Student: The surface this antibody Fv covers combines helices, a strand and nearby loops of an Immunity protein 35 domain-containing protein from Leptospira weilii.

The target sequence is: MDLIAATEVAKQFIARQNTHDLALNGIPLEHGHVFSFNYNSAKYLSTNKFSDMLVGHGPCLIDKSTEEVIEYGSAFSVEHAVQDYCLKMGYIKTNPT

The starting Fv is: VH: EVQLQQSGADLVKPGASVKLSCTASGFTITDYLMHWVKQRPEQGLEWIGRINPITGSTKYDPKFQGKATITTDTSSNTAYLQLSSLTSEDTAVYYCASPPIYKNSSMEYWGQGTSVTVSS VL: DIQMTQSPASLSASVGETVTITCRASGNIGEALAWYQQKQGKSPQLLVYSASNLADGVPSRFSGSGSGTQYSLKINSLQPEDFGSYYCQHLKDGIMTFGGGTKLEIK

Predicted starting complex, target first:
């Protein structure tokens, strides 16, 4: 999966949220096995006013091999979400005891 | 309710091709990946491949490369499995299946299956 | 490619017994493993996803466990409706593979 395909998957994901005011925050970023993306209200992304910000969601990932979207909660950084997902999928290993 | 409705049974001759259909209701096929699974009589399940209806990207098990072609028509909310150069080994029930979001290691929705019989 | 070895191939047990079915992967698949039940003449049904999470509506007598390369499905207090075939399924690098299956017959 390349960046163009990841962007289309991300756009379709936010469109299915059935809200007309969502937009991607930039383009998806590549992290080896996954892309990451963020989204918010189009108003917040244009105004930068805290009152326009949608809250309660975290980073979203797209798995490059499965092409599925994985949502993470607001407690996760992008880095922590990528690490957690890649461990659970067997893309990386935990340290031996 | 989410439903995958598959085309009816086919009886076909060796060397021919067949195109099976799987129509989704209760969701738009661009919401999920679409998988195809083969089951020969009294045998286990074999994954054939999948398509991402958003990108048109396909992935196949190596043993079905060149045998199977998976396509979609988003306007009819339908996925297709085409099987070429049919032999008796292709006599099976074929399922379409779709994972929910966040359960990409699993297939929660299954069609009823389509029986294909290859007979001279 | 990841190979899956499912055992046993067939199993007979009485109502009320506890049974365990195992799958072994030839390489690390993390938690990317599912279990399915297929009753005769029916489509497969998801039982367990991500190695240990029960799918909606699945009775709590079913449980999945394992990670890395070895996985188990356990059925406590076996009921008459539990007979049929069981399959594990893994996902690695976008390729899915099913185990060979276990035919569970109730005495």
């Amino acid at each position: 999966m390349d960046l163009i395909a990841a962007t289309e998957v991300a756009k379709q994901f936010i469109a299915r949220q059935n809200t007309h005011d969502l937009a991607l925050n930039g383009i998806p970023l590549e992290h080896g096995h996954v892309f990451s993306f963020n989204y918010n209200s189009a108003k917040y992304l244009s105004t930068n006013k805290f009152s326009d910000m949608l809250v309660g969601h975290g980073p979203c990932l797209i798995d490059k091999s499965t092409e599925e979207v994985i949502e993470y909660g607001s407690a996760f950084s992008v880095e922590h979400a990528v690490q957690d997902y890649c461990l659970k999928m067997g893309y990386i290993k935990t340290n031996p005891t | 309710e989410v439903q995958l409705q598959q085309s009816g049974a086919d009886l076909v001759k060796p060397g021919a091709s067949v195109k099976l259909s799987c129509t989704a209701s209760g969701f738009t096929i661009t919401d999920y990946l679409m998988h195809w699974v083969k089951q020969r009589p009294e045998q286990g399940l074999e994954w054939i491949g999948r398509i991402n209806p958003i990108t048109g990207s396909t992935k196949y098990d190596p043993k079905f490369q060149g045998k199977a072609t998976i396509t979609t028509d988003t306007s009819s909310n339908t996925a297709y499995l085409q099987l070429s150069s049919l032999t008796s080994e292709d006599t099976a029930v074929y399922y379409c299946a779709s994972p929910p979001i966040y359960k990409n290691s699993s297939m929660e929705y299954w069609g009823q299956g389509t029986s294909v019989t290859v007979s001279s | 490619d990841i190979q899956m070895t499912q055992s046993p191939a067939s199993l007979s047990a009485s109502v009320g017994e506890t049974v365990t079915i195992t799958c072994r992967a030839s390489g690390n698949i993390g938690e990317a493993l599912a279990w399915y039940q297929q009753k005769q003449g029916k489509s497969p049904q998801l039982l367990v996803y991500s190695a240990s999470n029960l799918a909606d509506g699945v009775p709590s007598r079913f449980s999945g466990s394992g990670s890395g390369t070895q996985y188990s499905l356990k059925i406590n207090s076996l009921q008459p409706e539990d007979f049929g075939s069981y399959y594990c399924q893994h996902l690695k690098d976008g390729i899915m593979t099913f185990g060979g299956g276990t035919k569970l017959e109730i005495k």

How do they meet?

Tutor: All structures and outcomes here come from computational prediction, with each mutation judged by its modelled interface and nothing measured. H: and L: mark the antibody's heavy and light chains, numbered sequentially, and unprefixed residues are the target's. The heavy chain covers the helix carrying Ala5, Gln12 and Arg16, and the strand from Glu67 to Glu71. The light chain meets Ser65, Thr66 and Lys88 through Gly90. We compare each candidate with the template, the best design so far.

Student: What does H:Arg50Lys/H:Ser57Met do in CDR-H2?

Tutor: It is predicted to be severely damaging. In the template, H:Arg50 forms a salt bridge with Glu67 and hydrogen-bonds to the Ser65 backbone, while H:Ser57 hydrogen-bonds to Glu67. The candidate has no reliable pose. Lysine lacks arginine's broad bonding group and methionine has no hydroxyl, so either could be responsible.

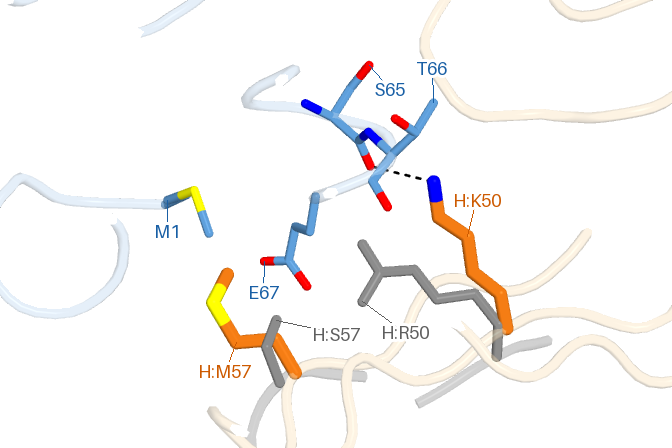
H:Arg50Lys/H:Ser57Met near Ser65, Thr66 and Glu67, with old side chains gray, new ones orange and target residues blue. These views use one predicted model apiece and draw its polar contacts as dashes; the text goes by what most predictions agree on, which may be fewer bonds.

Student: And H:Pro99Phe, in CDR-H3?

Tutor: The modelled interface improves greatly, and this becomes the template. The proline only grazes Glu68, and phenylalanine makes no lasting target contact. However, H:Ile101 gains backbone pairing with Val69, and H:Tyr102 bonds to the Phe13 backbone and replaces H:Ile101 against Arg16. Some hydrogen bonds elsewhere disappear. Replacing the rigid proline probably lets the loop settle differently.

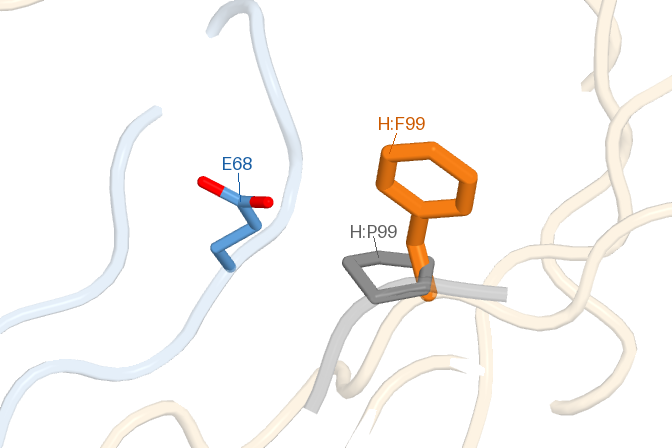
H:Pro99Phe beside Glu68.

Student: What about L:Asn53Lys, in CDR-L2?

Tutor: It is predicted to destabilize the complex. Neither side chain steadily touches the target. L:Glu31 loses its backbone bond to Lys88 and L:Ala32 leaves Met89, while new contacts form at Ser65. The contacts do not explain how the lysine causes this shift.

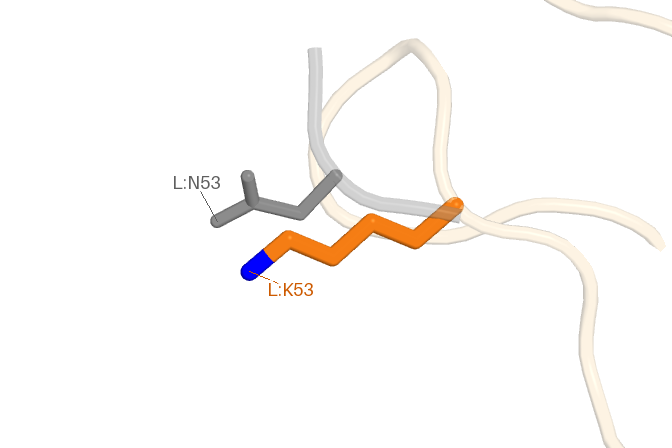
L:Asn53Lys, with no target residue close enough to draw.

Student: How does L:Ile29Val/L:Ile95Leu fare?

Tutor: The pair is predicted to be tolerated, without benefit, so the template stays. Either residue at L:29, in CDR-L1, only brushes Lys88 through Gly90, and L:95, in CDR-L3, makes no steady contact. Both remain hydrophobic, which may explain the small effect, although H:Tyr102 loses its Phe13 bond.

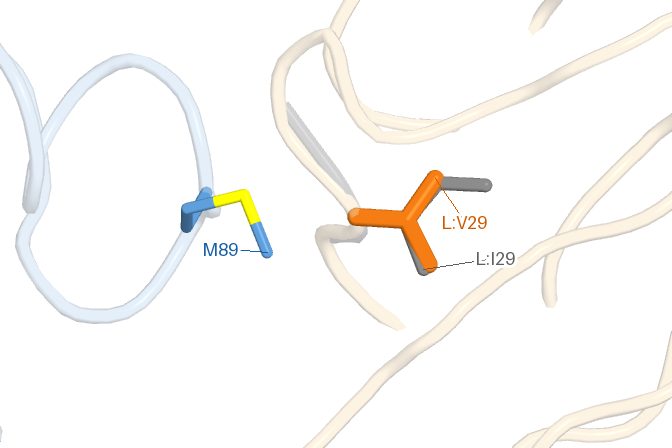
L:Ile29Val near Met89.

Student: What happens with L:Gly94Leu, in CDR-L3?

Tutor: The modelled interface deteriorates sharply. The glycine hydrogen-bonds through its backbone to Ser65, whereas with leucine no dependable pose emerges. A side chain may crowd this close approach or disfavor the loop's backbone shape.

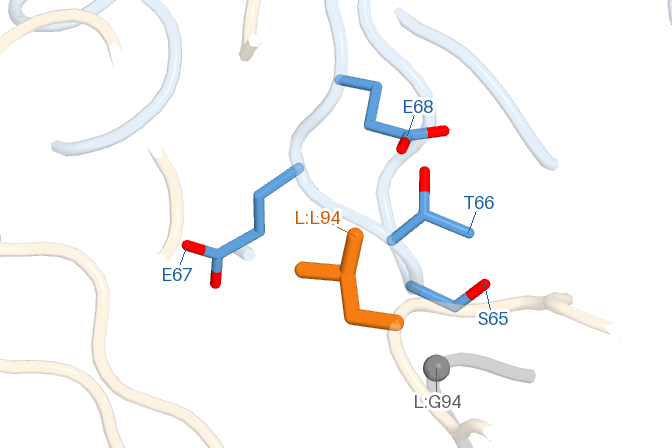
L:Gly94Leu laid onto the earlier design's pose, near Ser65 through Glu68.

Student: And L:Leu91Ser/L:Ile95Leu, in the same loop?

Tutor: The modelled interface is about as good as before, and we keep the template. L:Leu91 rests against Thr66, which the smaller serine hardly reaches, and L:95 still has no steady contact. Meanwhile H:Lys59 bonds to the Ser65 backbone and L:Lys92 settles against Tyr91. The leucine's packing seems dispensable, or is compensated.

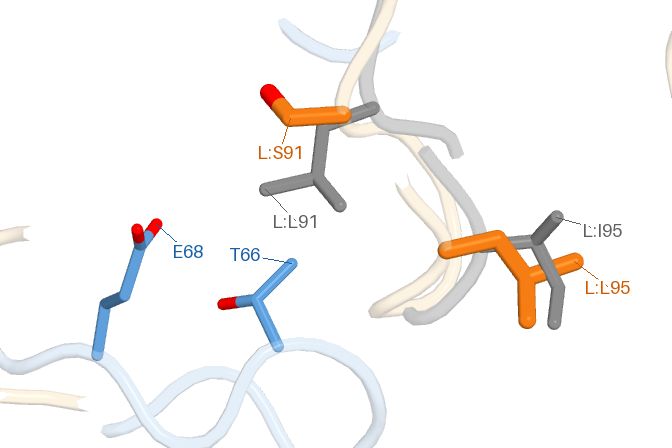
L:Leu91Ser/L:Ile95Leu near Thr66 and Glu68.

Student: What comes of H:Asp31Tyr/H:Ser57Leu?

Tutor: This is predicted to be damaging. In CDR-H1, the H:Asp31 salt bridge to Arg16 gives way to tyrosine packing. H:Leu57 lies against Met1 and Glu67, without serine's hydrogen bond to Glu67. Packing appears a poor substitute for polar partners at these charged residues, though we cannot apportion the loss.

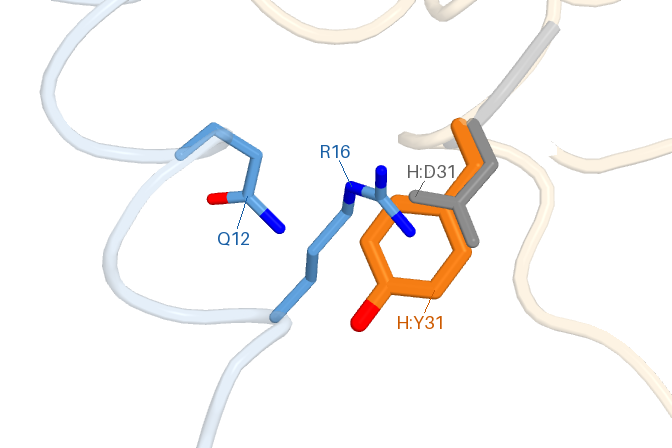
H:Asp31Tyr near Gln12 and Arg16.

Student: What does L:Ile29Val do alone?

Tutor: It is predicted to be tolerated, with no real gain, and is not adopted. Valine skims Lys88 through Gly90 just as isoleucine does. Hydrogen bonds appear from H:Thr55 to Glu67 and between the L:Ala32 and Lys88 backbones, so extra contacts need not mean a better design.

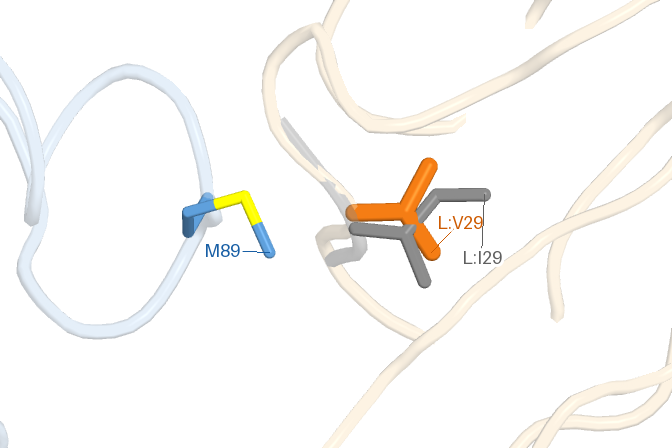
L:Ile29Val beside Met89.

Student: How about H:Pro100Arg, in CDR-H3?

Tutor: Here the modelled interface deteriorates. The proline makes only glancing contact with Glu68, while arginine brings a positive charge near Arg16. H:Lys103 loses its packing and salt bridge with Glu68, and H:Tyr102 its Phe13 bond. Repulsion, a loosened loop, or both could account for this.

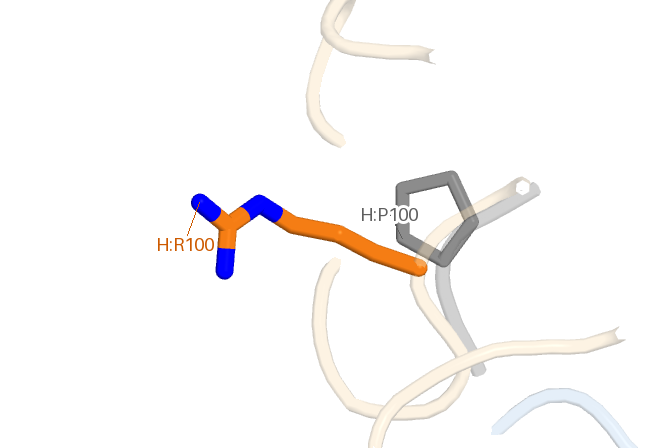
H:Pro100Arg, with no target residue near enough to draw.

Student: What is the prediction for L:Gly94Ser?

Tutor: It is predicted to destabilize the complex badly. Serine presses against Thr66, and the backbone bond to Ser65 disappears. L:Glu31 also loses its Lys88 bond, and contacts gained elsewhere do not compensate. Since serine and leucine both fare so poorly, the position seems to need glycine's size or flexibility.

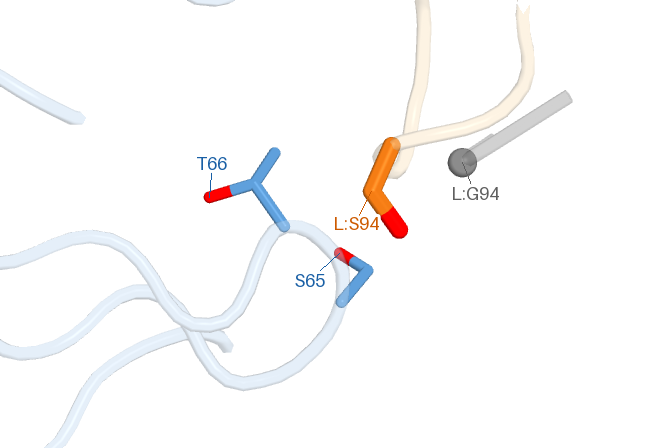
L:Gly94Ser near Ser65 and Thr66, with the old binder laid onto the new pose.

Student: And H:Thr55Asp, in CDR-H2?

Tutor: A steep deterioration of the modelled interface follows. Threonine sits against Ala5, but the aspartate candidate cannot be placed with confidence. Glu8 and Glu67 are nearby, so the likely cause is a negative charge entering an already acidic patch.

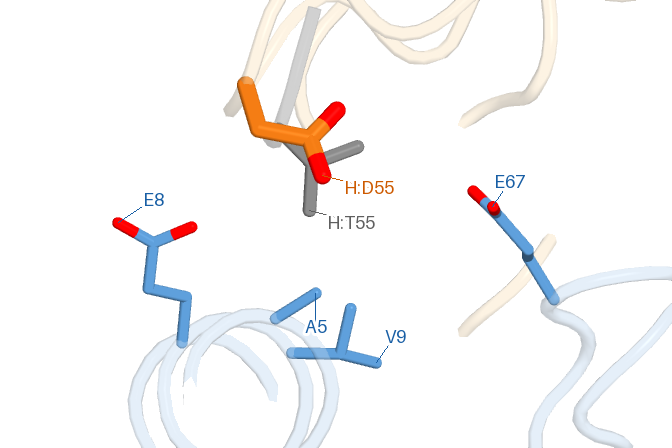
H:Thr55Asp laid onto the earlier design's pose, near Ala5, Glu8, Val9 and Glu67.

Student: What about H:Ser106Gly/L:Ile29Val?

Tutor: This is predicted to be advantageous, and both mutations enter the template. H:Ser106, in CDR-H3, scarcely reaches Arg16, and glycine has no steady contact. L:29 keeps its light touch on Lys88 through Gly90. Valine alone is neutral, which points to the glycine or the combination. The contacts offer no explanation, though extra loop freedom might help.

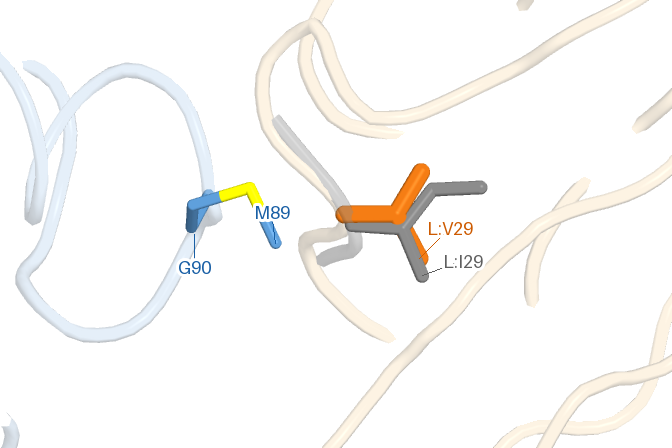
L:Ile29Val near Met89 and Gly90.

Student: How does L:Gly30Phe fare, in CDR-L1?

Tutor: It is predicted to destabilize the complex. Glycine only skirts Leu87 through Gly90, while phenylalanine packs against Met89 and Gly90. Yet H:Leu33 loses contact with Glu68, H:Tyr102 with Gln12, and H:Ser105 with Arg16. The bulky ring may nudge the whole Fv out of position.

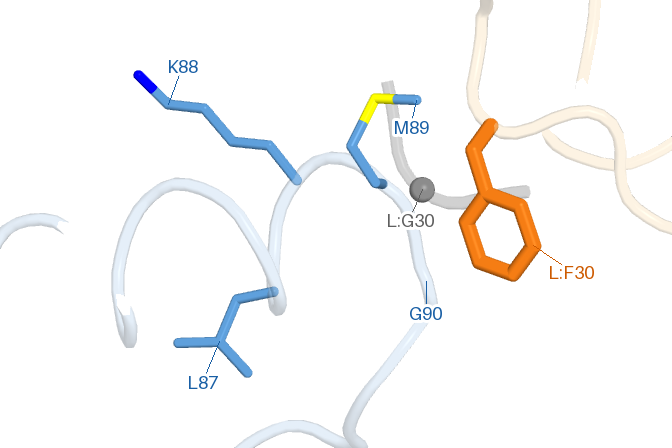
L:Gly30Phe beside Leu87, Lys88, Met89 and Gly90.

Student: And H:Ile101Val, in CDR-H3?

Tutor: The modelled interface deteriorates. Backbone pairing with Val69 survives, but H:Tyr102 loses its Gln12 packing and Phe13 bond, and H:Ser105 its Arg16 bond. Isoleucine's extra carbon may help hold the loop against the helix.

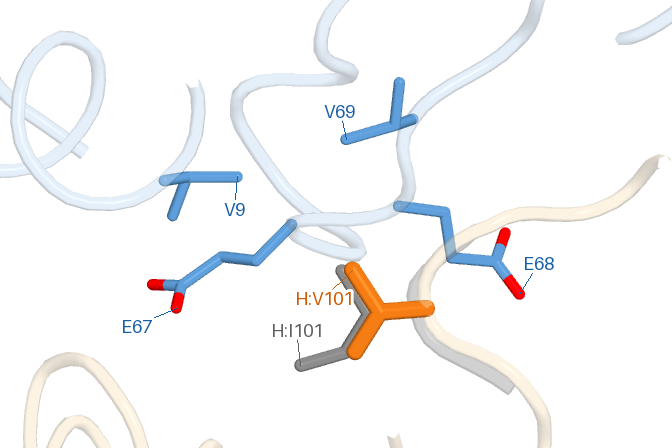
H:Ile101Val near Val9, Glu67, Glu68 and Val69.

Student: What does H:Asp31Glu/L:Gly30Thr give?

Tutor: The pair is predicted to be highly damaging. Glutamate keeps the charge but loses the salt bridge, hardly touching Arg16, which suggests that length matters too. Threonine brushes only Lys88, where glycine skirts Leu87 through Gly90. H:Tyr102 loses contacts with Gln12 and Phe13, while H:Asn104 gains bonds to the strand. Either mutation could drive the loss.

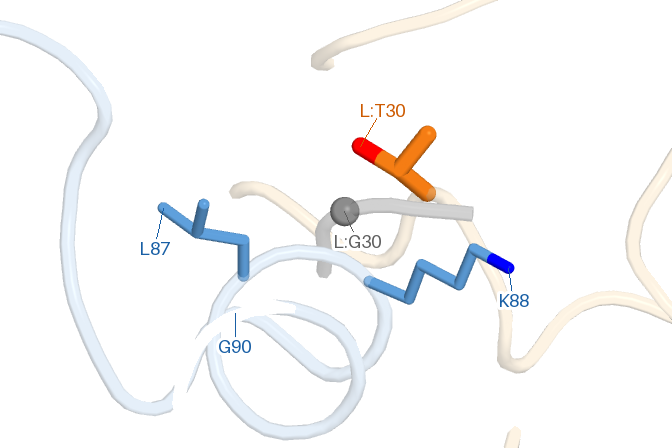
L:Gly30Thr near Leu87, Lys88 and Gly90.

Student: What about H:Lys103Tyr, in CDR-H3?

Tutor: It is predicted to destabilize the complex severely. Lysine lies along Glu68, forms a salt bridge with it, and pairs its backbone with Val69. Tyrosine retains only a faint touch on Val69, and neighboring H:Asn104 loses its bond to the Glu71 backbone. A flexible, positive side chain apparently helps fasten the loop to this acidic strand.

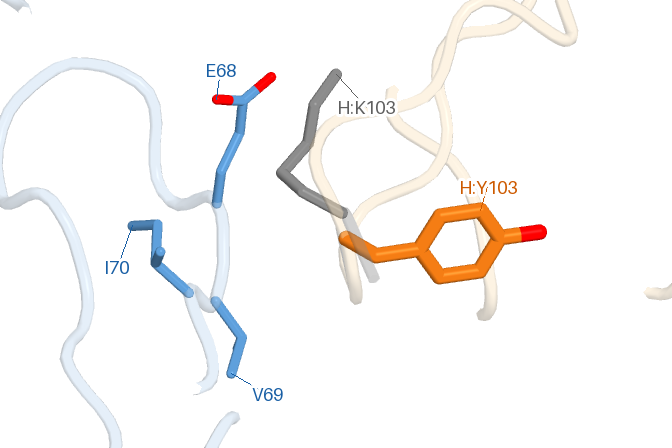
H:Lys103Tyr beside Glu68, Val69 and Ile70.

Student: And L:Glu31Thr/L:Ala32Ser, in CDR-L1?

Tutor: With these, the modelled interface deteriorates. Threonine keeps the backbone pairing with Lys88 and adds a hydrogen bond, but loses glutamate's packing there. Serine still meets Met89, without alanine's backbone bond to Lys88. H:Tyr102 also loses contacts with Gln12 and Phe13. The pair may shift the docking, but neither mutation is isolated.

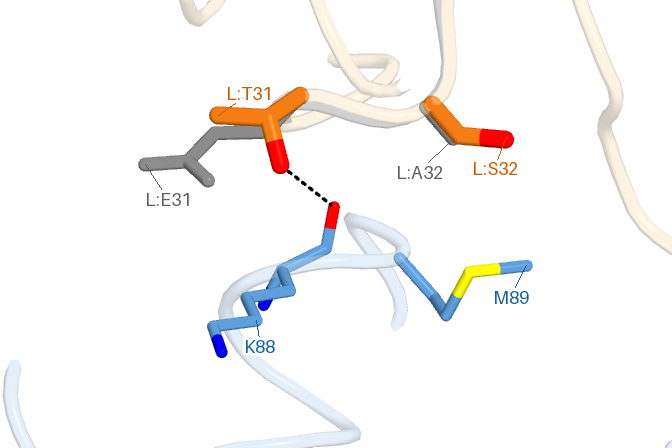
L:Glu31Thr/L:Ala32Ser beside Lys88 and Met89.

Student: Which design is best overall?

Tutor: The one carrying H:Pro99Phe/H:Ser106Gly/L:Ile29Val. Its interface is confidently modelled and predicted to be far better than the starting one, although real binding is unknown.

Its sequence is: VH: EVQLQQSGADLVKPGASVKLSCTASGFTITDYLMHWVKQRPEQGLEWIGRINPITGSTKYDPKFQGKATITTDTSSNTAYLQLSSLTSEDTAVYYCASFPIYKNSGMEYWGQGTSVTVSS VL: DIQMTQSPASLSASVGETVTITCRASGNVGEALAWYQQKQGKSPQLLVYSASNLADGVPSRFSGSGSGTQYSLKINSLQPEDFGSYYCQHLKDGIMTFGGGTKLEIK

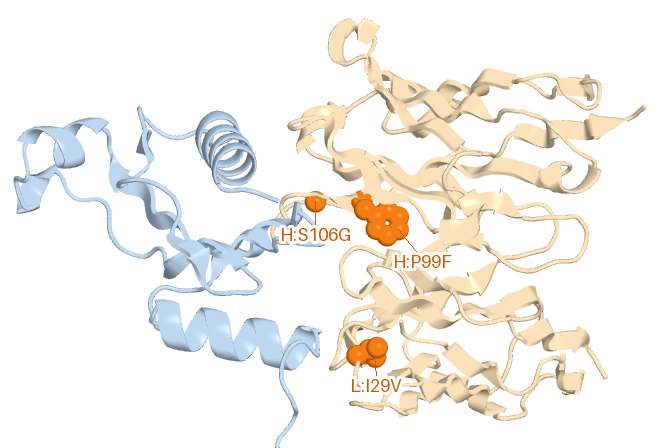
The final complex, with the target pale blue, the binder pale orange and side chains that differ from the start as orange spheres.

Student: So what does this target want from a binder?

Tutor: The predictions favor a CDR-H3 that bridges strand and helix. H:Ile101 and H:Lys103 pair their backbones with Val69, the lysine's charge meets Glu68, and aromatic H:Tyr102 lies against Gln12, Phe13 and Arg16. Phenylalanine at H:99, and probably glycine at H:106, seem to help indirectly.

Around that loop, they favor short, acidic H:Asp31 facing Arg16, and H:Arg50, H:Asn52 and H:Ser57 bonding to Glu67, though these positions are never changed singly. Hydrophobic H:Ile54 and uncharged H:Thr55 cover the helix. The light chain does best with glycine at L:94 and L:30, and with L:Glu31 and L:Ala32 against Lys88 and Met89, while L:29, L:91 and L:95 accept some change.

The predictions argue against negative charge at H:55, positive charge at H:100 or L:53, a shorter side chain at H:101, added bulk at those light-chain glycines, and giving up salt bridges for aromatic rings.